# Changing a minibinder against a Streptomyces lipoprotein

The target is a lipoprotein from Streptomyces, or possibly one domain of it.

Target sequence: MSATAIRRTVLAASAVSLALLATACGGGEQGGEDKGATGGSKSEKPAAKALTAAELEKLVVAKGDVEGHEITKPGKADVFDPGAVSVEKAECEPVGQVLSALPASKPASSVQRLVVQKPEAAKKDMPSMEELAEMTEEEAQQATLDSLDITKTMTSLWSYEGDGAEQTLAALREAGKKCAGGFSMTIDGEKQQVGKVSEEKLSAGEDAVAWTVATKQDGTPGETKVVVFRQGTTLAGFSSFNIAAVTRGEAFEQPTAVIEAQAAKLG

Starting binder: MDEDEEEEEEEEEIEKILKKFEKVLEKIEEKLKGLTFPWQLANIKPEIKEKEDKIFELIEKLRYFRRRRRRRR

Folding the sequences together gives this model.
């Protein structure tokens, strides 16, 4: 094994050459290794860079980007501190995080917007006295539910260094499968029961997962729609619910207009 | 005379309808306590309150009309 003897001989020779020959032209260390040896930097693929917060602000959906939708910055009450969510089964934590509009892994940068879609019925004032007089009780009940047919979506961009977005999305996909039967979580000290995580087919960006997440209630599920898609180093996350659908015990549509608009801005 | 009785019956029916609206809003809040994630609840409360405020205004208008009709008598 000449490796040890070579290292000792090299150390003895490099003690002489390091002092005089090897370091004479800029030190034995190539600062940045970019001097005339561009082949070295050319032979390695640059690591993918996260978008900055300023870049994300330009790319996140904004007022006017989605017809029929109001888009605002979320208030303090609309968001959780990163430590506010605790999931009993560690393997389900990524699902609980994105369901709560939190990143499944710590990003280099992030931005959020609250997106509200209201139907025409939800924008109208209550019926006039004359209109109410002509309504049956069933019609009045249906009109109330129609006025609450409001979909709210927390829209997030999370950007990562290197392959962090790819790794995070893969972890989300795996967690969704492992946790399809449900799990318990705690949010701000309040216990919540996730009943079922059902995968949906949805295409957005370069890769996507989409779920319907049900909470457990006496035969009538509350539903939350979750989508996370990747574009480059960035994940776009969407957590949506519809107020009237909860009351009716009914499904509601994915916020495809929001998702498509966000994908177009990123792409 | 029959006109006054008919108006009172319509107003009672309208108030009944308005209280039905209130009951639907109460059901929504009750379901949300068992279903919601806290960020969802914070986003739902303003929508419910807006509807409750509108219902309260209509009930007060109805009560004003009842008082006005009594003075007419």
């Amino acid at each position: 094994m000449s490796a040890t003897a070579i290292r000792r001989t090299v150390l003895a020779a490099s003690a002489v050459s390091l002092a005089l020959l090897a370091t004479a032209c800029g030190g034995g260390e190539q600062g940045g290794e970019d001097k005339g040896a561009t082949g070295g930097s050319k032979s390695e693929k640059p690591a993918a860079k996260a978008l900055t917060a300023a870049e994300l602000e330009k790319l996140v959906v904004a007022k006017g980007d989605v017809e029929g939708h109001e888009i605002t910055k979320p208030g303090k009450a609309d968001v959780f501190d990163p430590g506010a969510v605790s999931v009993e089964k560690a393997e389900c934590e990524p699902v609980g995080q994105v369901l709560s509009a939190l990143p499944a892994s710590k990003p280099a940068s992030s931005v959020q917007r609250l997106v509200v879609q209201k139907p025409e019925a939800a924008k109208k004032d209550m019926p006039s006295m004359e209109e109410l007089a002509e309504m049956t009780e069933e019609e009045a009940q249906q009109a109330t539910l129609d006025s609450l047919d409001i979909t709210k979506t927390m829209t997030s961009l999370w950007s990562y260094e290197g392959d962090g977005a790819e790794q995070t999305l893969a972890a989300l996909r795996e967690a969704g499968k492992k946790c399809a039967g449900g799990f318990s979580m705690t949010i701000d000290g309040e216990k919540q029961q996730v009943g079922k995580v059902s995968e949906e087919k949805l295409s957005a960006g370069e890769d996507a997962v989409a779920w319907t997440v049900a909470t457990k209630q006496d035969g009538t599920p509350g539903e939350t729609k979750v989508v996370v898609f990747r574009q480059g180093t960035t994940l776009a996350g969407f957590s949506s619910f519809n107020i009237a659908a909860v009351t009716r015990g009914e499904a509601f549509e994915q916020p495809t207009a929001v998702i498509e608009a966000q994908a177009a801005k990123l792409g | 005379m029959d006109e006054d009785e008919e108006e009172e019956e319509e107003e009672e029916e309208i108030e009944k309808i308005l209280k039905k609206f209130e009951k639907v809003l109460e059901k929504i809040e009750e379901k949300l306590k068992g279903l919601t994630f806290p960020w969802q609840l914070a986003n739902i409360k303003p929508e419910i309150k807006e509807k409750e405020d509108k219902i309260f205004e209509l009930i007060e208008k109805l009560r004003y009309f009842r008082r006005r009709r009594r003075r007419r008598r």

All structures and binding outcomes here are computed predictions, not measurements.

## Tryptophan in place of Val24

Val24, in the binder's first helix, rests against the target's Gln141 and Thr144. How does a much larger side chain fare here?

Predicted affinity is lower than for the starting design, which remains the running best. The mutant has no reliable pose, perhaps because the indole ring needs more room than the facing helix allows.

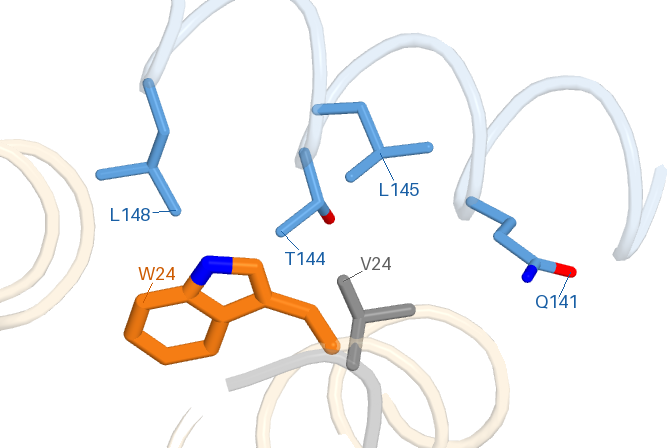
Tryptophan in place of Val24 near Gln141 and Thr144, with the old side chain gray, the new one orange and target residues blue. Each close-up shows one of several predicted models, with close polar atoms joined by dashes; only those that persist from model to model count as bonds in the text.

## Lysine in place of Ile28, threonine in place of Leu35

Ile28, in the first helix, touches the target's Leu148 and Thr247. Leu35, in the binder's loop, contacts target Gln217 and Val246, and its backbone hydrogen-bonds to Thr215. What happens when both turn polar?

The pair lowers predicted affinity and leaves the placement uncertain. Lost hydrophobic packing at either site could be responsible.

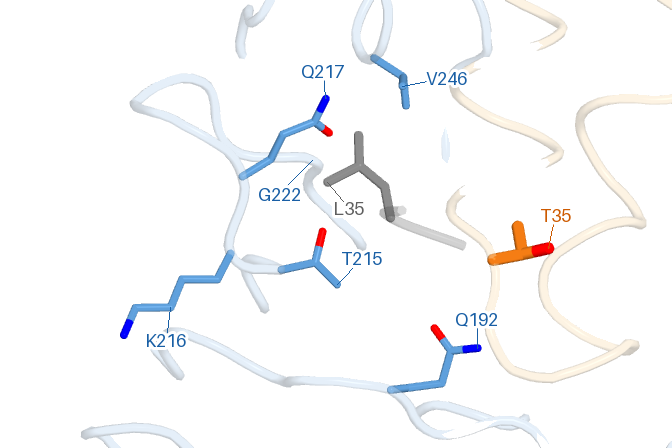
Threonine in place of Leu35, overlaid on the earlier pose near target Thr215, Gln217 and Val246.

## Glutamine in place of Thr36, arginine in place of Glu47

Thr36, in the loop, grazes the target's Gln192. Glu47, in the second helix, forms salt bridges with target Lys118 and Lys152 and lies against Ile150 and Ile243. What follows from these changes?

Predicted affinity drops, and no dependable pose emerges. Arginine would put positive charge beside two lysines, a plausible cause, though the glutamine may contribute.

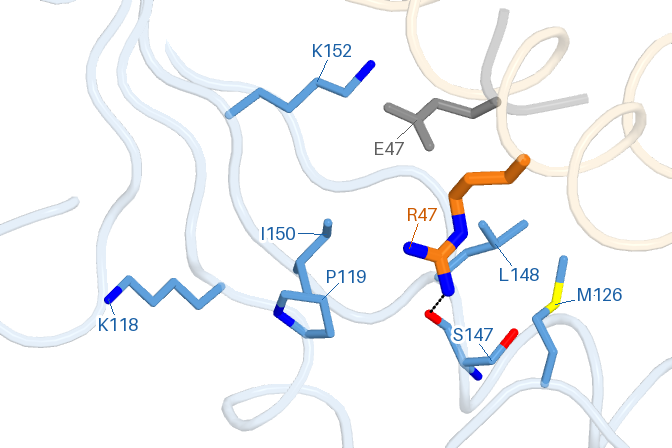
Arginine in place of Glu47, near target Lys118 and Lys152.

## Asparagine in place of Lys31, leucine in place of Lys51

Lys31, in the first helix, hydrogen-bonds to the backbone of target Thr247. Lys51, in the second, leans on target Ser147 and Leu148. What does replacing both do?

Predicted affinity is about the same, so the running best stands. The binder sits differently, and neither new residue keeps a steady contact. The new placement may compensate for the lost interactions.

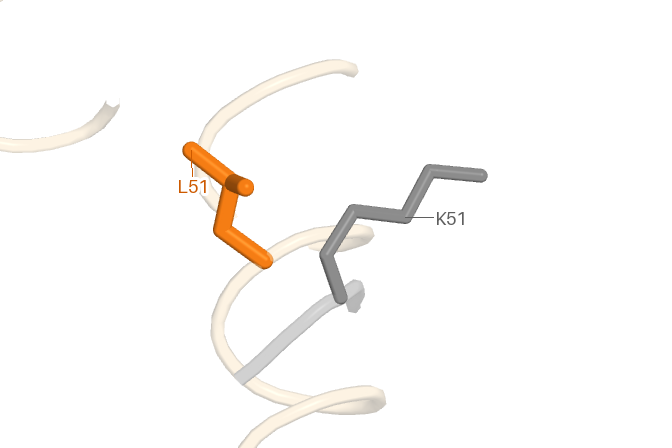
Leucine in place of Lys51, with the old binder overlaid on the new pose and no target residue close enough to draw.

## Valine in place of Trp39

Trp39, early in the second helix, touches the target's Phe80, Ser100, Met154, Ser239 and Phe241. How does a small, branched residue compare?

There is little change in predicted affinity, and the valine is not kept. It reaches only Phe80, but the binder shifts and its Lys20 gains hydrogen bonds to the target backbone at Leu132 and Met135. These may offset the loss of the ring.

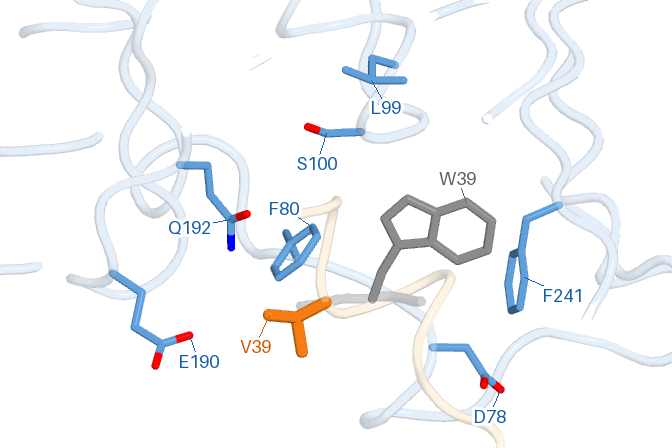
Valine in place of Trp39, near target Phe80, Ser100 and Phe241.

## Proline in place of Ile28, tyrosine in place of Glu47

Ile28 meets the target's Leu148 and Thr247, while Glu47 pairs with its Lys118 and Lys152. What do two ring-shaped side chains do here?

Predicted affinity is far lower, with no trustworthy pose. Proline lacks the backbone hydrogen a helix needs, and tyrosine cannot form the salt bridges, so both may hurt.

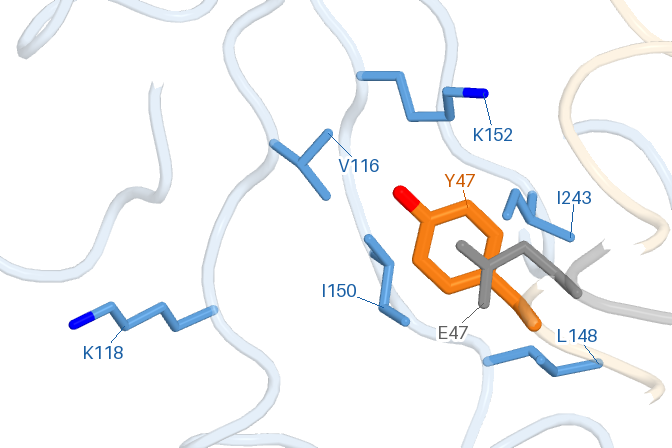
Tyrosine in place of Glu47, near target Lys118, Ile150 and Lys152.

## Lysine in place of Ile17, asparagine in place of Leu62

Ile17, in the first helix, contacts the target's Leu132 and Met135. Leu62, in the second, touches target Met129. How do polar replacements fare?

Predicted affinity holds roughly level, and neither change is retained. Lys17 hydrogen-bonds to the backbone of Leu132 and Met135, and Asn62 still touches Met129. This end of the interface seems to accept polar groups, though binder Asn43 loses its hydrogen bond to target Asp78.

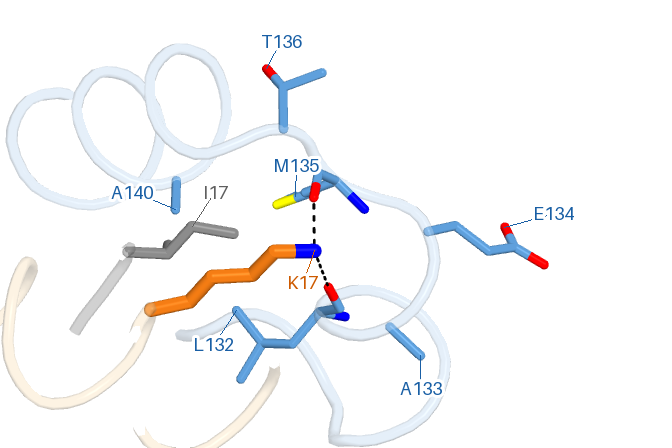
Lysine in place of Ile17, near target Leu132 and Met135.

## Proline in place of Ile28

What happens when this is the only change, replacing the isoleucine that lies against target Leu148 and Thr247?

Proline alone lowers predicted affinity and leaves the pose unresolved, probably by disturbing the helix and reducing hydrophobic contact. The decline is smaller than with Tyr47 present, suggesting that the tyrosine carries its own cost.

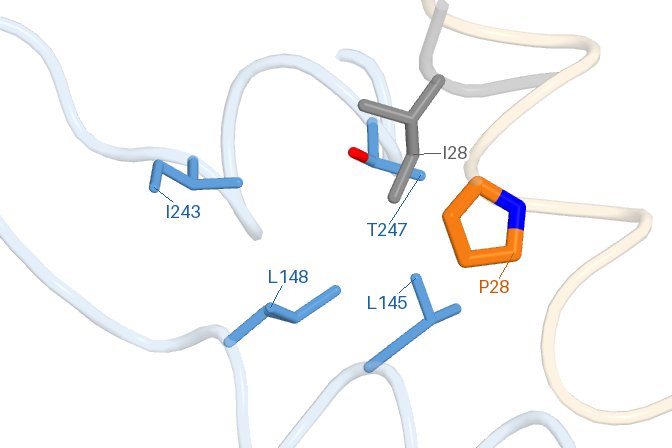
Proline in place of Ile28, near target Leu145, Leu148 and Thr247.

## Phenylalanine in place of Lys31, serine in place of Glu47

Lys31 bonds to the backbone of target Thr247, and Glu47 bridges target Lys118 and Lys152. What is the effect of making both neutral?

This mutant has lower predicted affinity and no convincing placement. An earlier mutant lacking Lys31 holds level, so suspicion falls on the lost salt bridges, although phenylalanine's bulk could also matter.

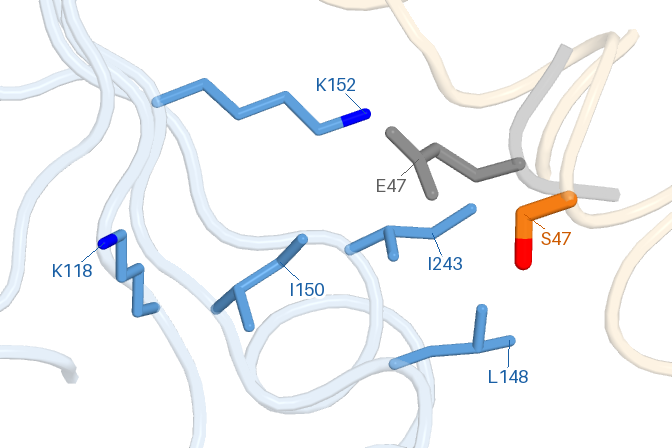
Serine in place of Glu47, near target Lys118 and Lys152.

## Proline in place of Ile28, aspartate in place of Glu57

Ile28 contacts target Leu148 and Thr247, whereas Glu57, in the second helix, has no lasting partner on the target. How does this pair compare with the running best?

Predicted affinity falls sharply, further than with proline alone, and the pose is again unreliable. Contacts do not explain the extra loss, but aspartate suits helices less well than glutamate and may weaken the fold.

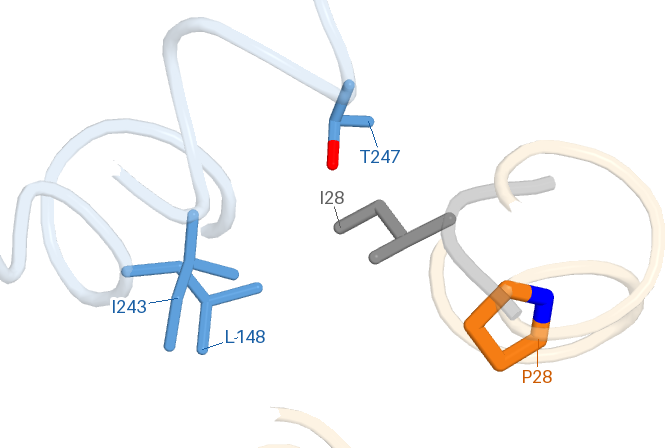
Proline in place of Ile28, near target Leu148, Ile243 and Thr247.

## Serine in place of Trp39

Trp39 lies among the target's Phe80, Met154 and Phe241. What if it becomes small and polar?

Predicted affinity is essentially unchanged, and the starting design remains the running best. Ser39 only brushes target Phe80, Leu99 and Ser100. The binder shifts, its Lys20 bonding to the backbone of target Met135 and its Lys27 pairing with target Glu137. As with valine, contacts elsewhere appear to compensate.

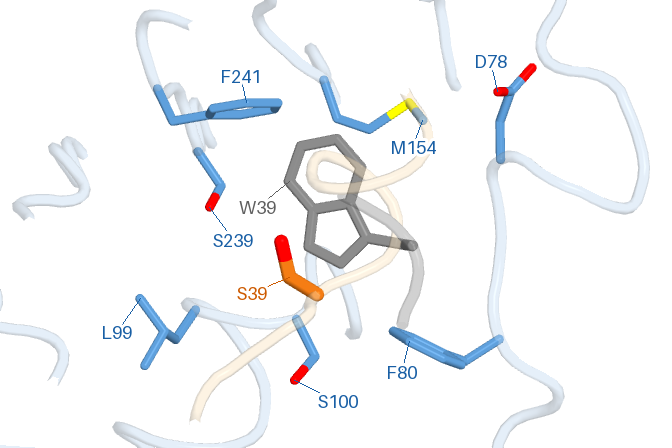
Serine in place of Trp39, near target Phe80, Leu99 and Ser100.

## Threonine in place of Ile44, methionine in place of Leu58

Both sit in the second helix, Ile44 against the target's Phe241 and Ile243, and Leu58 against its Met126. What comes of changing them together?

Predicted affinity is much higher, and this mutant becomes the running best. In a shifted pose, Thr44 keeps Ile243 while Met58 reaches Met129 and Leu132. Binder Lys20 now hydrogen-bonds to the target backbone at Leu132, Ala133 and Met135. The gain may come from this reseating, though Lys20 bonds also appear in mutants that hold level. Neither change can be credited alone.

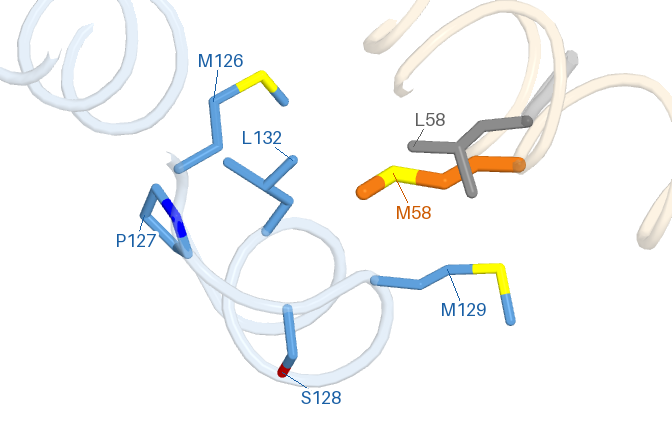
Methionine in place of Leu58, near target Met126, Met129 and Leu132.

## Histidine in place of Lys20, arginine in place of Glu50

Besides its backbone bonds, Lys20 in the first helix touches target Glu137 and Ala140. Glu50, in the second, sits near the like-charged target Asp125. How does this pair perform?

Against the new running best, predicted affinity is lower. His20 keeps the packing but loses the hydrogen bonds, and Arg50 finds no steady partner. Histidine probably lacks the reach and charge that suit lysine to backbone carbonyls, though the arginine may share responsibility.

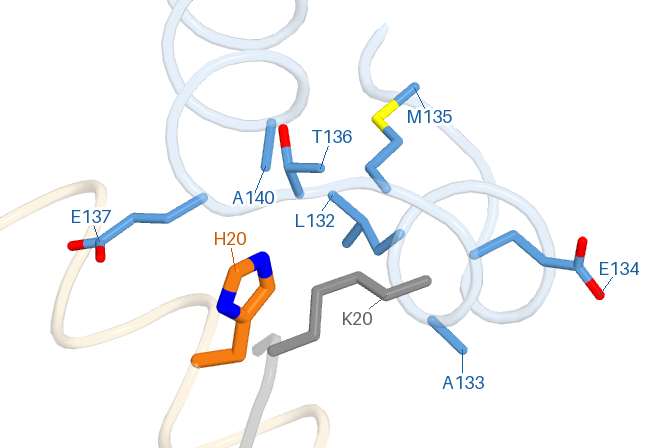
Histidine in place of Lys20, near target Leu132, Ala133, Met135 and Glu137.

## Methionine in place of Phe21

Phe21, in the first helix, presses on the target's Met129 and Leu132. What does a flexible chain do where the ring was?

It raises predicted affinity and joins the running best. Met21 touches only Leu132, but binder Ile28 gains target Leu145, and binder Thr44 gains target Phe241. The slimmer side chain may let the helices settle more comfortably.

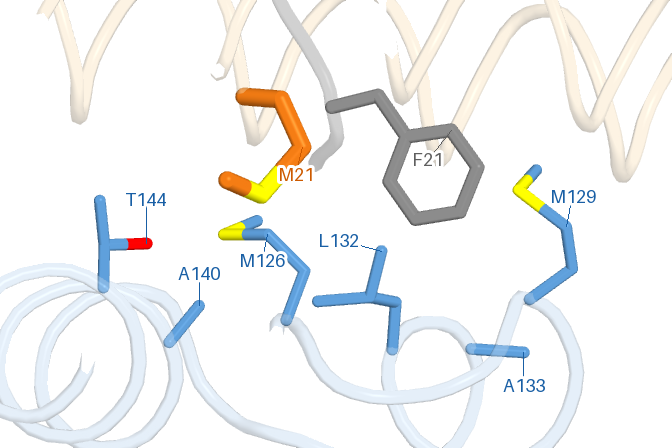
Methionine in place of Phe21, near target Met129 and Leu132.

## Proline in place of Ile28, lysine in place of Thr36

Ile28 now contacts target Gln141, Thr144 and Leu145, while Thr36 skims target Gln192, Thr215 and Val246. How do these changes fare in this setting?

The result is far lower predicted affinity. Pro28 touches Leu145, Leu148 and Thr247, and Lys36 hydrogen-bonds through its backbone to Gln192, so the contacts offer little explanation. Helix strain from proline would fit the earlier mutants, but the lysine is not tested alone.

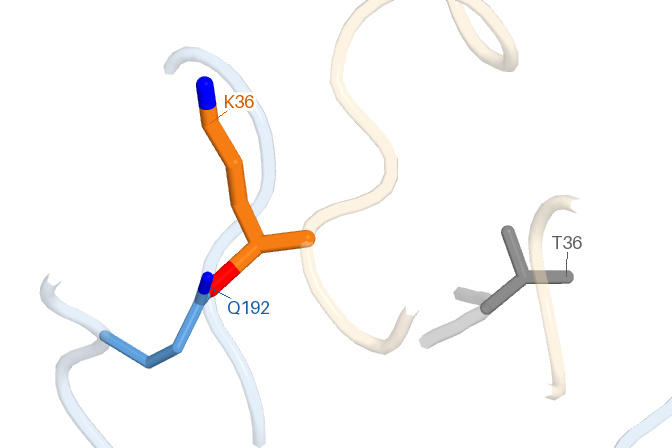
Lysine in place of Thr36 near target Gln192, with the old binder overlaid on the new pose.

## Asparagine in place of Phe37, serine in place of Asn43

Phe37, in the loop, contacts the target's Leu99, Gln192, Val194 and Thr215. Asn43, in the second helix, touches target Lys152 and Phe241, with a backbone hydrogen bond to Lys152. What do two smaller residues bring?

Predicted affinity rises, and both changes are kept. Asn37 makes only glancing contacts, and Ser43 retains the backbone bond. Binder Pro38 gains target Phe80, Trp39 gains target Asp78, and Ile28 gains target Leu148. Less bulk may let these neighbors fit better, though the two changes cannot be separated.

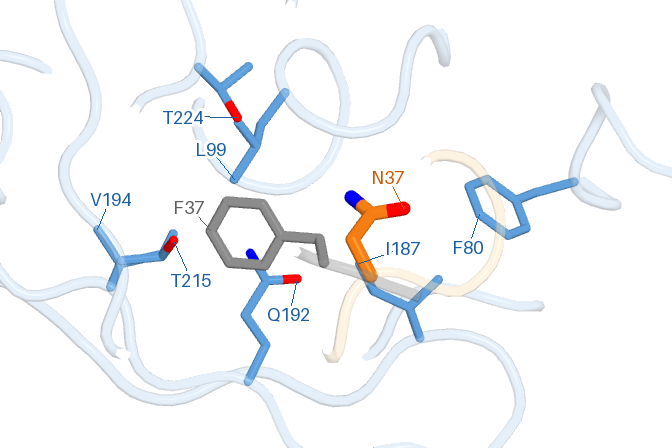
Asparagine in place of Phe37, near target Phe80, Ile187 and Gln192.

## What the target wants from a binder

The best design overall carries Met21, Asn37, Ser43, Thr44 and Met58. Its predicted affinity is far higher than at the start, and its interface is modelled with confidence.

Final binder: MDEDEEEEEEEEEIEKILKKMEKVLEKIEEKLKGLTNPWQLASTKPEIKEKEDKIFEMIEKLRYFRRRRRRRR

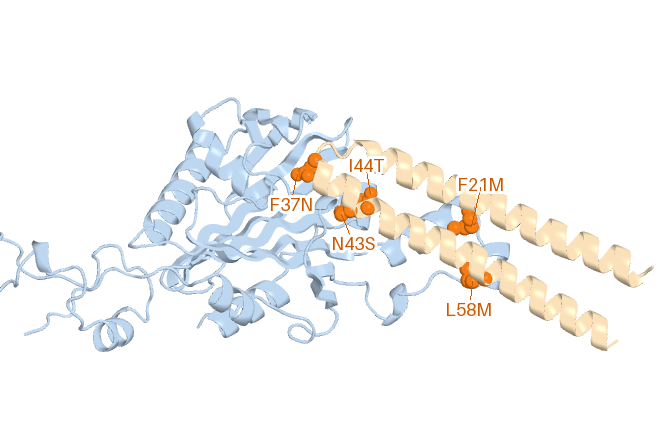
The final complex, with the target pale blue, the binder pale orange and the changed side chains as orange spheres.

The predictions favor moderately sized hydrophobic side chains along the target's helices: binder Met21 and Met58 at target Leu132 and Met129, and binder Val24 and Ile28 along target Ala140 to Leu148. They also favor a lysine at binder position 20 for the backbone of target Leu132 and Met135, and a glutamate at 47 for target Lys118 and Lys152, although neither is changed alone.

Near the target's strands, small polar residues at binder positions 37, 43 and 44 do well in the combinations tried. Trp39 fits against target Phe80, Met154 and Phe241, yet the starting design can spare it, so extensive contact need not mean a residue is essential. The predictions argue against tryptophan at 24, proline at 28 and, less directly, removing the negative charge at 47.